Nanobody design against a META domain-containing protein from Paracoccaceae

The target is a META domain-containing protein from the bacterial family Paracoccaceae, and the sequence used here may be just one domain of it. Its binding site is made mostly of strands, with loops at the margins, and mixes hydrophobic side chains with polar and charged ones. The binder is a nanobody (VHH) of 124 residues.

Target sequence: MNRLLVTAVAMATLLPIGAGADEAPLSVWSIVAVSGTATENGAEIAFSADGHASGTSGCNRFSGAVSQQGDVLTLGPLASTRMACPEPLSSQEAAIFALLGQPLRVAVDLTTGSATLTAADGATLALQRRRQ

Starting nanobody: QVQLQESGGGLVQAGDSLRLSCAASGRTYEVNAIGWFRQAPGKEREFVAGINLFIAKTHYADFVKGRFTISRDNVKNTVYLQMNSLKPEDTAVYYCAADGTYYTVRPKEEYDYWGQGTQVTVSS

Folding the sequences together gives this model.
Amino acid sequence: MNRLLVTAVAMATLLPIGAGADEAPLSVWSIVAVSGTATENGAEIAFSADGHASGTSGCNRFSGAVSQQGDVLTLGPLASTRMACPEPLSSQEAAIFALLGQPLRVAVDLTTGSATLTAADGATLALQRRRQ
Amino acid sequence: QVQLQESGGGLVQAGDSLRLSCAASGRTYEVNAIGWFRQAPGKEREFVAGINLFIAKTHYADFVKGRFTISRDNVKNTVYLQMNSLKPEDTAVYYCAADGTYYTVRPKEEYDYWGQGTQVTVSS
Repeated sequence: MNRLLVTAVAMATLLPIGAGADEAPLSVWSIVAVSGTATENGAEIAFSADGHASGTSGCNRFSGAVSQQGDVLTLGPLASTRMACPEPLSSQEAAIFALLGQPLRVAVDLTTGSATLTAADGATLALQRRRQ
Repeated sequence: QVQLQESGGGLVQAGDSLRLSCAASGRTYEVNAIGWFRQAPGKEREFVAGINLFIAKTHYADFVKGRFTISRDNVKNTVYLQMNSLKPEDTAVYYCAADGTYYTVRPKEEYDYWGQGTQVTVSS
């Protein structure tokens, strides 16, 4: 009769259940149009209280710093994934990144849940607030 | 033009929690930031917390830092103030205020719209 004694491996996994931190909610928006052209494939941008933006162009995911001074929104350089996508997603992505690369004037309507970001040349991103 | 309605106040014991709500209605396109203020008897109305309603940027007064959280419901047109570890010194009427700018901290004189207030009383 052989008894195999298995030594228990002590796992010192301590999970910090830090749910009590004062985290501001994400502000999540669908990008529904770029300069009047309806978007495809779930383009979105989300903001967090720590000054971070993230989202998808419908092709690649992106992220960067964000700040707002008055009604002017400014993003820092975007980091993105680098998938090649077919049209119209490739052109959609280029248009979205071109707009996000410059200062944008914000107009928000809480009743409709819509917002418009407008560049100096009048080009726009149309946003709709997402329900979670 | 813009109406703000606070709710969620009440009488609680020290150490308890409360969650205040601020519902905005009317011409809400003029509402770009929400602030919470409080006024204890015989004192000036003072800033508690504020939130930018687009990028969700927040700011807190030093005296409530770590105990209070301002947030916005992603579905509802409502801003919340979660108040934990309440102290008798937190006893006040709490007001929400709305502003057409996106600044999270502003003097009370610069807010365009005010709610009626909700009483919070913290007993020993």

Residues are numbered sequentially along each chain, not by an antibody numbering scheme. All structures here, and every verdict on whether a change helps or harms binding, come from computation rather than measurement.

In the starting model, the nanobody's CDR2 places Phe54 among hydrophobic target residues, with Ile55 beside it and Asn52 hydrogen bonded to target Gln68. In CDR1, Thr28 hydrogen bonds to target Thr111 and Tyr29 rests against target Asp109. CDR3 meets target Gly70 through Tyr102 and Tyr103. In the framework, Asn74 hydrogen bonds to target Arg129, while Arg72 brings a like charge close to that same arginine.

Each candidate makes one substitution in the nanobody and is compared with the parent sequence, meaning the best design up to that point.

1. The first candidate changes phenylalanine 54 to tyrosine in CDR2, and its predicted affinity for the target is lower than that of the parent sequence. Phe54 lies against target Trp29, Phe47, Leu73, Val106, Val108, Ala115, Leu117 and Leu127, and its backbone hydrogen bonds to target Ser27. The tyrosine variant cannot be placed reliably on the target, so its contacts are unknown. A plausible inference is that this hydrophobic pocket offers neither room nor a partner for the added hydroxyl. Phe54 stays.

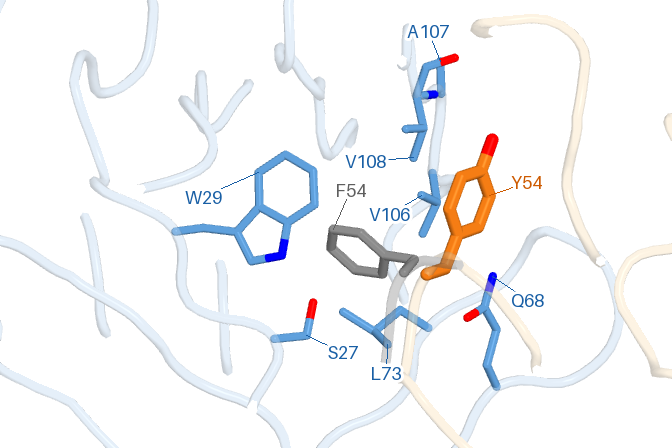
Phenylalanine 54 to tyrosine, laid onto the earlier pose near target Trp29, Leu73, Val106 and Val108, with the old side chain in gray, the new one in orange and target residues in blue. The close-ups each come from a single predicted structure, whose polar contacts are dashed; only those that persist from model to model count as bonds in the text.

2. With alanine 56 to serine in CDR2, the modelled complex appears as stable as that of the parent sequence. Alanine only grazes target Ser27 and Ala49, and serine does the same. The hydroxyl finds no hydrogen bond across the interface, which probably explains why so little changes. The substitution is not carried forward.

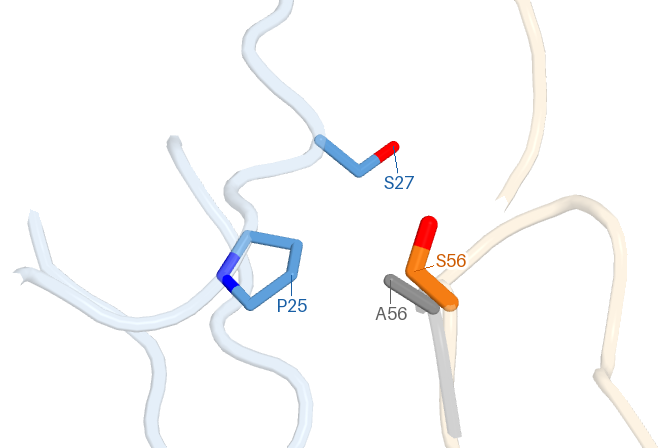
Alanine 56 to serine, shown with target Pro25 and Ser27.

3. Changing threonine 58 to isoleucine, also in CDR2, gives a candidate predicted to bind about as well as the parent sequence. Threonine makes glancing contact with target Ala49, whereas the larger isoleucine settles against it. An alanine methyl group offers little surface to bury, so the closer fit may be worth too little to matter. Thr58 is retained.

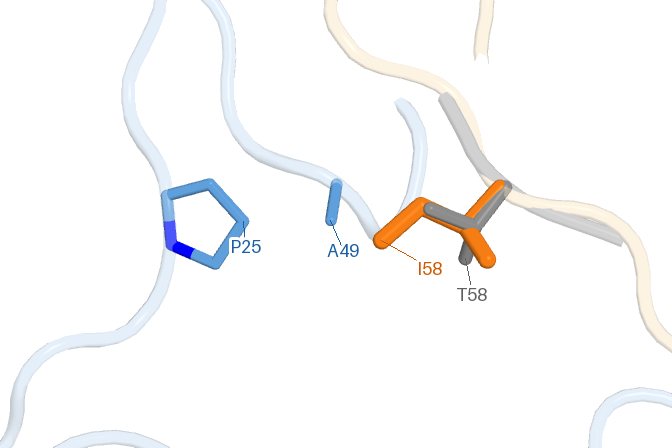
Threonine 58 to isoleucine beside target Pro25 and Ala49, with the old binder laid onto the new pose.

4. In the modelling, the CDR2 variant with isoleucine 55 to glycine binds less favorably than the parent sequence. Ile55 rests on target Phe47 and Ser67, right next to the pocket that holds the nanobody's Phe54. With glycine, no dependable binding arrangement emerges. Removing the side chain presumably gives up hydrophobic contact with Phe47, and it may also loosen the loop that presents position 54. The parent sequence keeps Ile55.

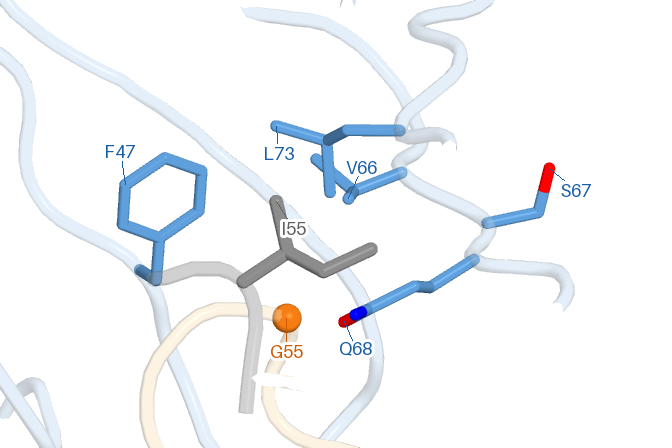
Isoleucine 55 to glycine, shown with target Phe47, Ser67, Gln68 and Leu73.

5. For tyrosine 102 to methionine in CDR3, computed affinity is similar to that of the parent sequence. The tyrosine lies against Gly70 in a target loop. Methionine holds no consistent contact with the target, and the nanobody shifts its position. Since the prediction hardly moves, the ring's contact seems either to contribute little or to be offset by the shift. The substitution is set aside.

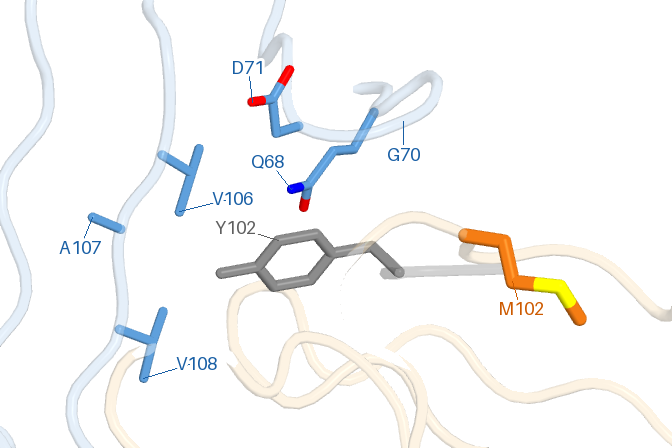
Tyrosine 102 to methionine, shown with target Gln68, Gly70 and Asp71.

6. Carrying asparagine 52 to histidine in CDR2, the complex is predicted to be less stable than with the parent sequence. Asn52 hydrogen bonds to target Gln68, and the histidine variant has no trustworthy modelled position on the target. Histidine can also donate and accept hydrogen bonds, but its ring is bulkier and holds its polar atoms in different places. The likely reading is that this spot depends on the size and geometry of the amide. Asn52 remains.

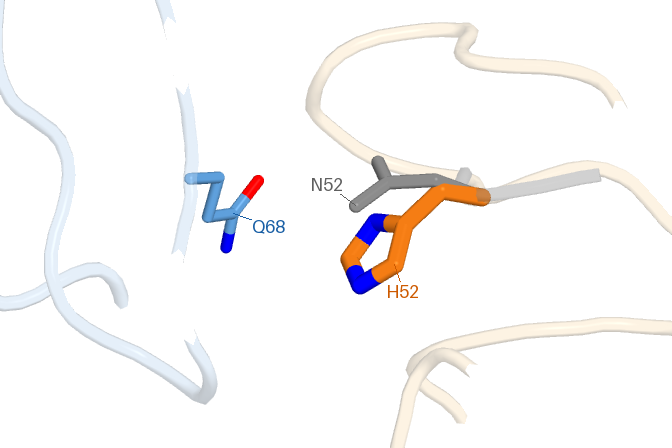
Asparagine 52 to histidine, laid onto the earlier pose beside target Gln68.

7. The candidate with phenylalanine 54 to serine is expected to be a weaker binder than the parent sequence. The phenyl ring reaches target Trp29, Phe47, Leu73 and their hydrophobic neighbors, while the serine variant leaves the binding mode uncertain. A short polar side chain would leave most of that pocket empty. Together with the tyrosine result, this suggests that the pocket calls for a sizeable, wholly nonpolar group. Phe54 is again kept.

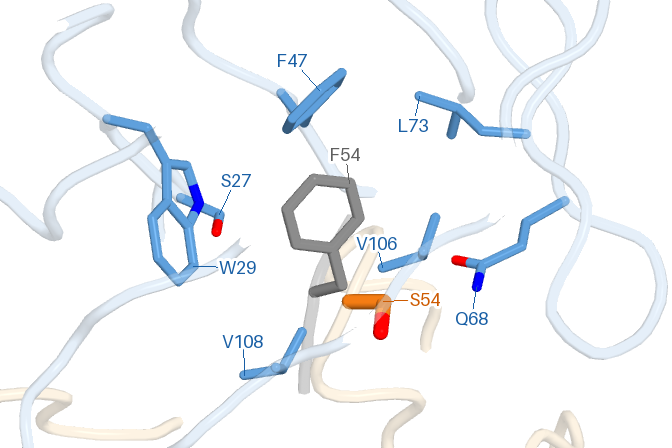
Phenylalanine 54 to serine, laid onto the earlier pose among target Trp29, Phe47, Leu73, Val106 and Val108.

8. Modelled with the target, the CDR1 variant with tyrosine 29 to histidine binds about as favorably as the parent sequence. Tyrosine leans on target Asp109, whereas histidine only brushes Val108 and Asp109 and forms no salt bridge with the aspartate. The looser contact has no evident cost, so the tyrosine is probably not a major anchor at this stage. Tyr29 stays in place.

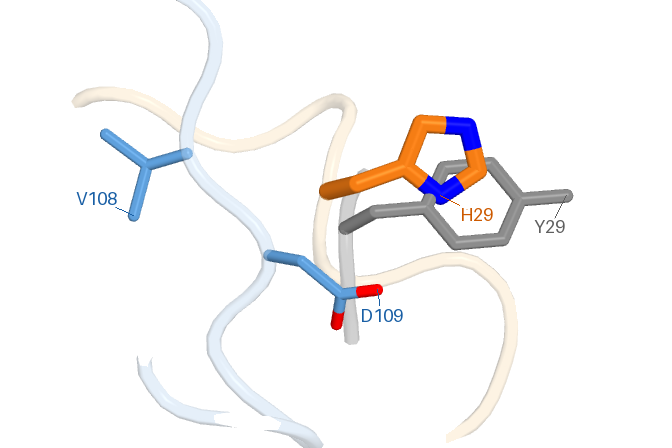
Tyrosine 29 to histidine, shown with target Val108 and Asp109.

9. With alanine 56 to aspartate, predicted affinity is far higher than for the parent sequence. Where alanine only skims target Ser27 and Ala49, aspartate fits against Leu26 and Ser27 and forms a salt bridge with target Arg129. The nanobody shifts, and the CDR2 backbone gains hydrogen bonds from Leu53 to target Arg129, from Phe54 to target Trp29 and from Ile55 to target Ser27. Since neutral serine makes no real difference here, the negative charge is the likely cause, pairing with the arginine and seating the loop more closely against the target's strands. This candidate becomes the parent sequence.

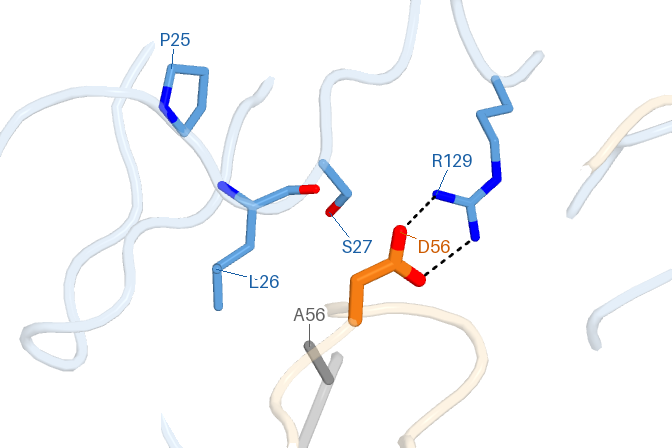
Alanine 56 to aspartate, shown with target Leu26, Ser27 and Arg129.

10. Carrying phenylalanine 54 to leucine, the modelled complex appears more stable than that of the parent sequence, which now contains Asp56. Leucine keeps the backbone hydrogen bonds to target Ser27 and Trp29 and still contacts Trp29, Phe47, Leu73 and Val106, but no longer reaches Val108, Ala115, Leu117 or Leu127. Elsewhere, the nanobody's Leu53 takes up contact with target Val108, Ile34 meets target Leu110, and Thr28 hydrogen bonds to target Asp109. Leucine is nonpolar and fairly large, without the hydroxyl of tyrosine or serine. Its smaller bulk relative to phenylalanine may let neighboring residues approach more closely. Leu54 joins Asp56 in the parent sequence.

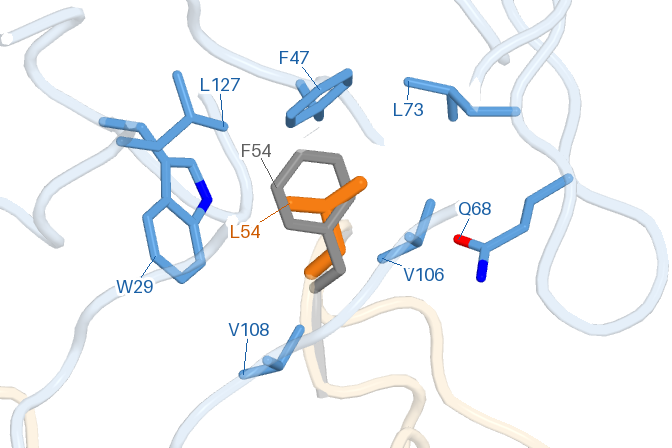
Phenylalanine 54 to leucine, shown with target Trp29, Phe47, Leu73, Val106, Val108 and Leu127.

11. Changing glutamate 30 to glycine in CDR1 gives a predicted stronger binder than the parent sequence. The glutamate has only marginal contact with target Val108, whereas Gly30 forms a backbone-to-backbone hydrogen bond with it, as does the adjacent Val31. The nanobody's Asn32 also bonds to the backbone of target Val106, and Tyr29 comes to rest on target Ala107. In exchange, Thr28 and Ile34 lose contact with target Leu110. Glycine's flexibility and lack of a side chain probably let CDR1 lie along the target strand, and removing a negative charge near target Asp109 may also help. Gly30 is carried forward.

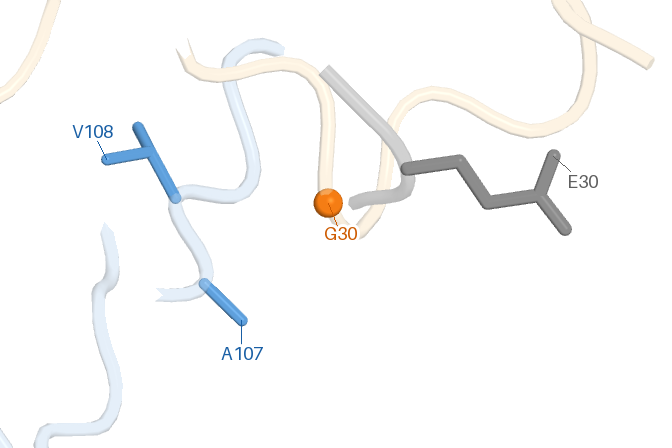
Glutamate 30 to glycine, shown with target Ala107 and Val108.

12. In the computed complex, the CDR3 variant with threonine 101 to alanine binds about as favorably as the parent sequence. Threonine lightly touches target Asp71, and alanine is just as tenuously in contact with Gly70 and Asp71. Neither engages this loop firmly, so the threonine's hydroxyl and branch appear to add little. The parent sequence keeps Thr101.

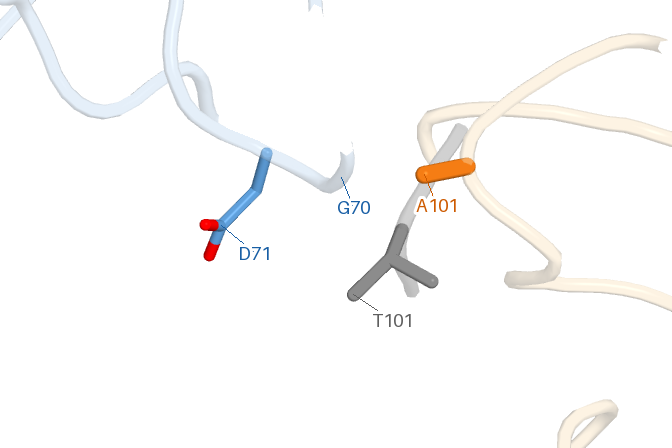
Threonine 101 to alanine, shown with target Gly70 and Asp71.

13. For aspartate 56 to leucine, computed affinity is lower than for the parent sequence. Leucine still sits against target Ser27 but gives up the contact with Leu26 and the salt bridge with Arg129. The nanobody's Leu53 loses both its contact with target Val108 and its backbone bond to Arg129, and Leu54 loses its backbone bond to target Trp29. A new contact between the nanobody's Thr28 and target Thr111 does not make up for these. Leucine resembles aspartate in shape but has no charge, which supports the inference that the charge holds this part of CDR2 in place. Asp56 is retained.

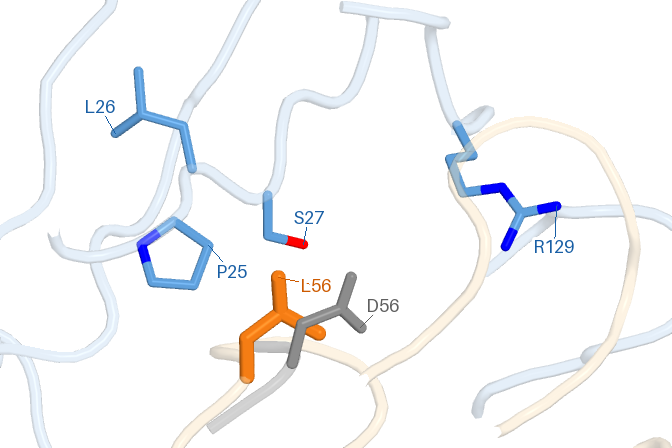
Aspartate 56 to leucine, shown with target Leu26, Ser27 and Arg129.

14. With isoleucine 55 to leucine, the predicted complex appears as stable as that of the parent sequence. Both residues lie against target Phe47 and hydrogen bond through their backbone to target Ser27. Set beside the glycine result, this suggests that the position needs hydrophobic bulk but is indifferent to where the side chain branches. Ile55 stays.

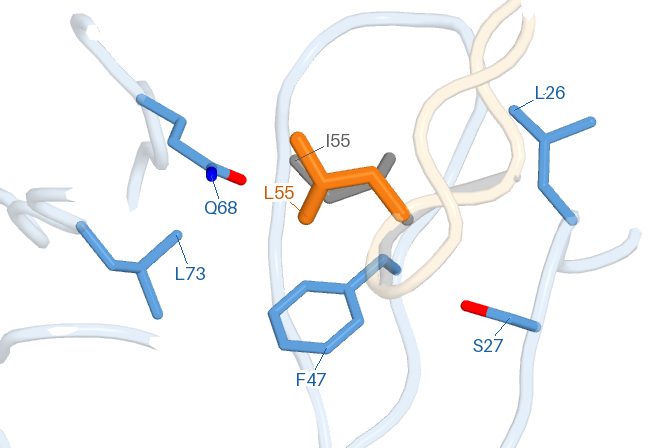
Isoleucine 55 to leucine, shown with target Ser27, Phe47 and Leu73.

15. The candidate with valine 31 to isoleucine in CDR1 is predicted to be a stronger binder than the parent sequence. Val31 has a backbone-to-backbone hydrogen bond with target Val108, which Ile31 trades for only a faint contact. The gains lie in CDR3, where Tyr103 meets target Gln69 and Thr104 hydrogen bonds to the backbone of target Gln68, including through its own backbone. The local contacts do not explain the improvement, and the extra methyl group may act indirectly by adjusting how the loops sit. Ile31 is carried forward.

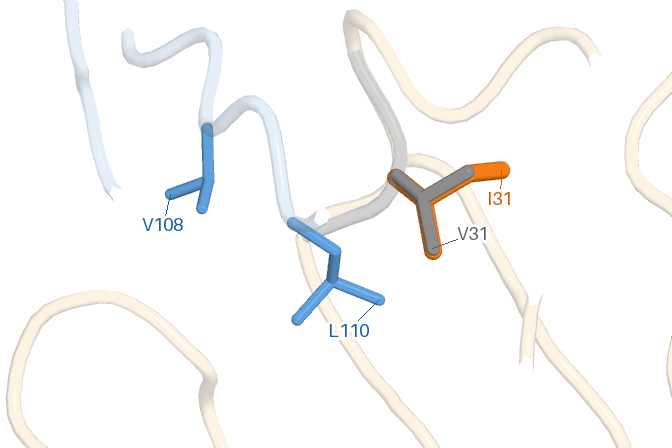
Valine 31 to isoleucine, shown with target Val108 and Leu110.

This last candidate is the best design overall. It combines glutamate 30 to glycine, valine 31 to isoleucine, phenylalanine 54 to leucine and alanine 56 to aspartate. It is predicted to bind far better than the starting nanobody, and its interface is modelled with confidence.

Final nanobody: QVQLQESGGGLVQAGDSLRLSCAASGRTYGINAIGWFRQAPGKEREFVAGINLLIDKTHYADFVKGRFTISRDNVKNTVYLQMNSLKPEDTAVYYCAADGTYYTVRPKEEYDYWGQGTQVTVSS

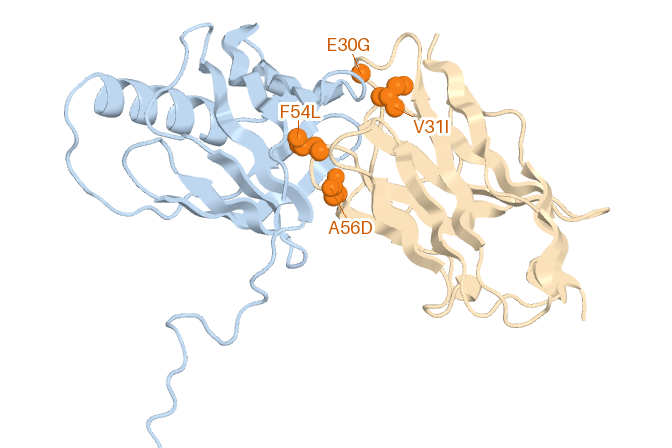
The whole final complex, with the target in pale blue, the nanobody in pale orange and the side chains that differ from the start as orange spheres.

Against this target, the predictions favor an interface centered on CDR2. Position 54 needs a nonpolar side chain for the pocket formed by target Trp29, Phe47, Leu73 and Val106, with leucine preferred to phenylalanine once Asp56 is present. Position 55 needs isoleucine or leucine against target Phe47, and position 52 does best keeping its asparagine for target Gln68. The largest predicted gain comes from aspartate at 56, which pairs with target Arg129 and is accompanied by a closer set of backbone hydrogen bonds along the loop.

Around that core, the predictions favor hydrogen bonds to the target's backbone. Glycine at 30 and Asn32 bind along the strand carrying target Val106 and Val108, while Tyr102 and Thr104 engage target Gly70 and Gln68. Isoleucine is preferred to valine at 31, apparently for indirect reasons. The side chains tried at 29, 58, 101 and 102 make little predicted difference. The choices to avoid are a hydroxyl-bearing side chain at 54, glycine at 55, histidine at 52, an uncharged residue in place of Asp56, and glutamate at 30.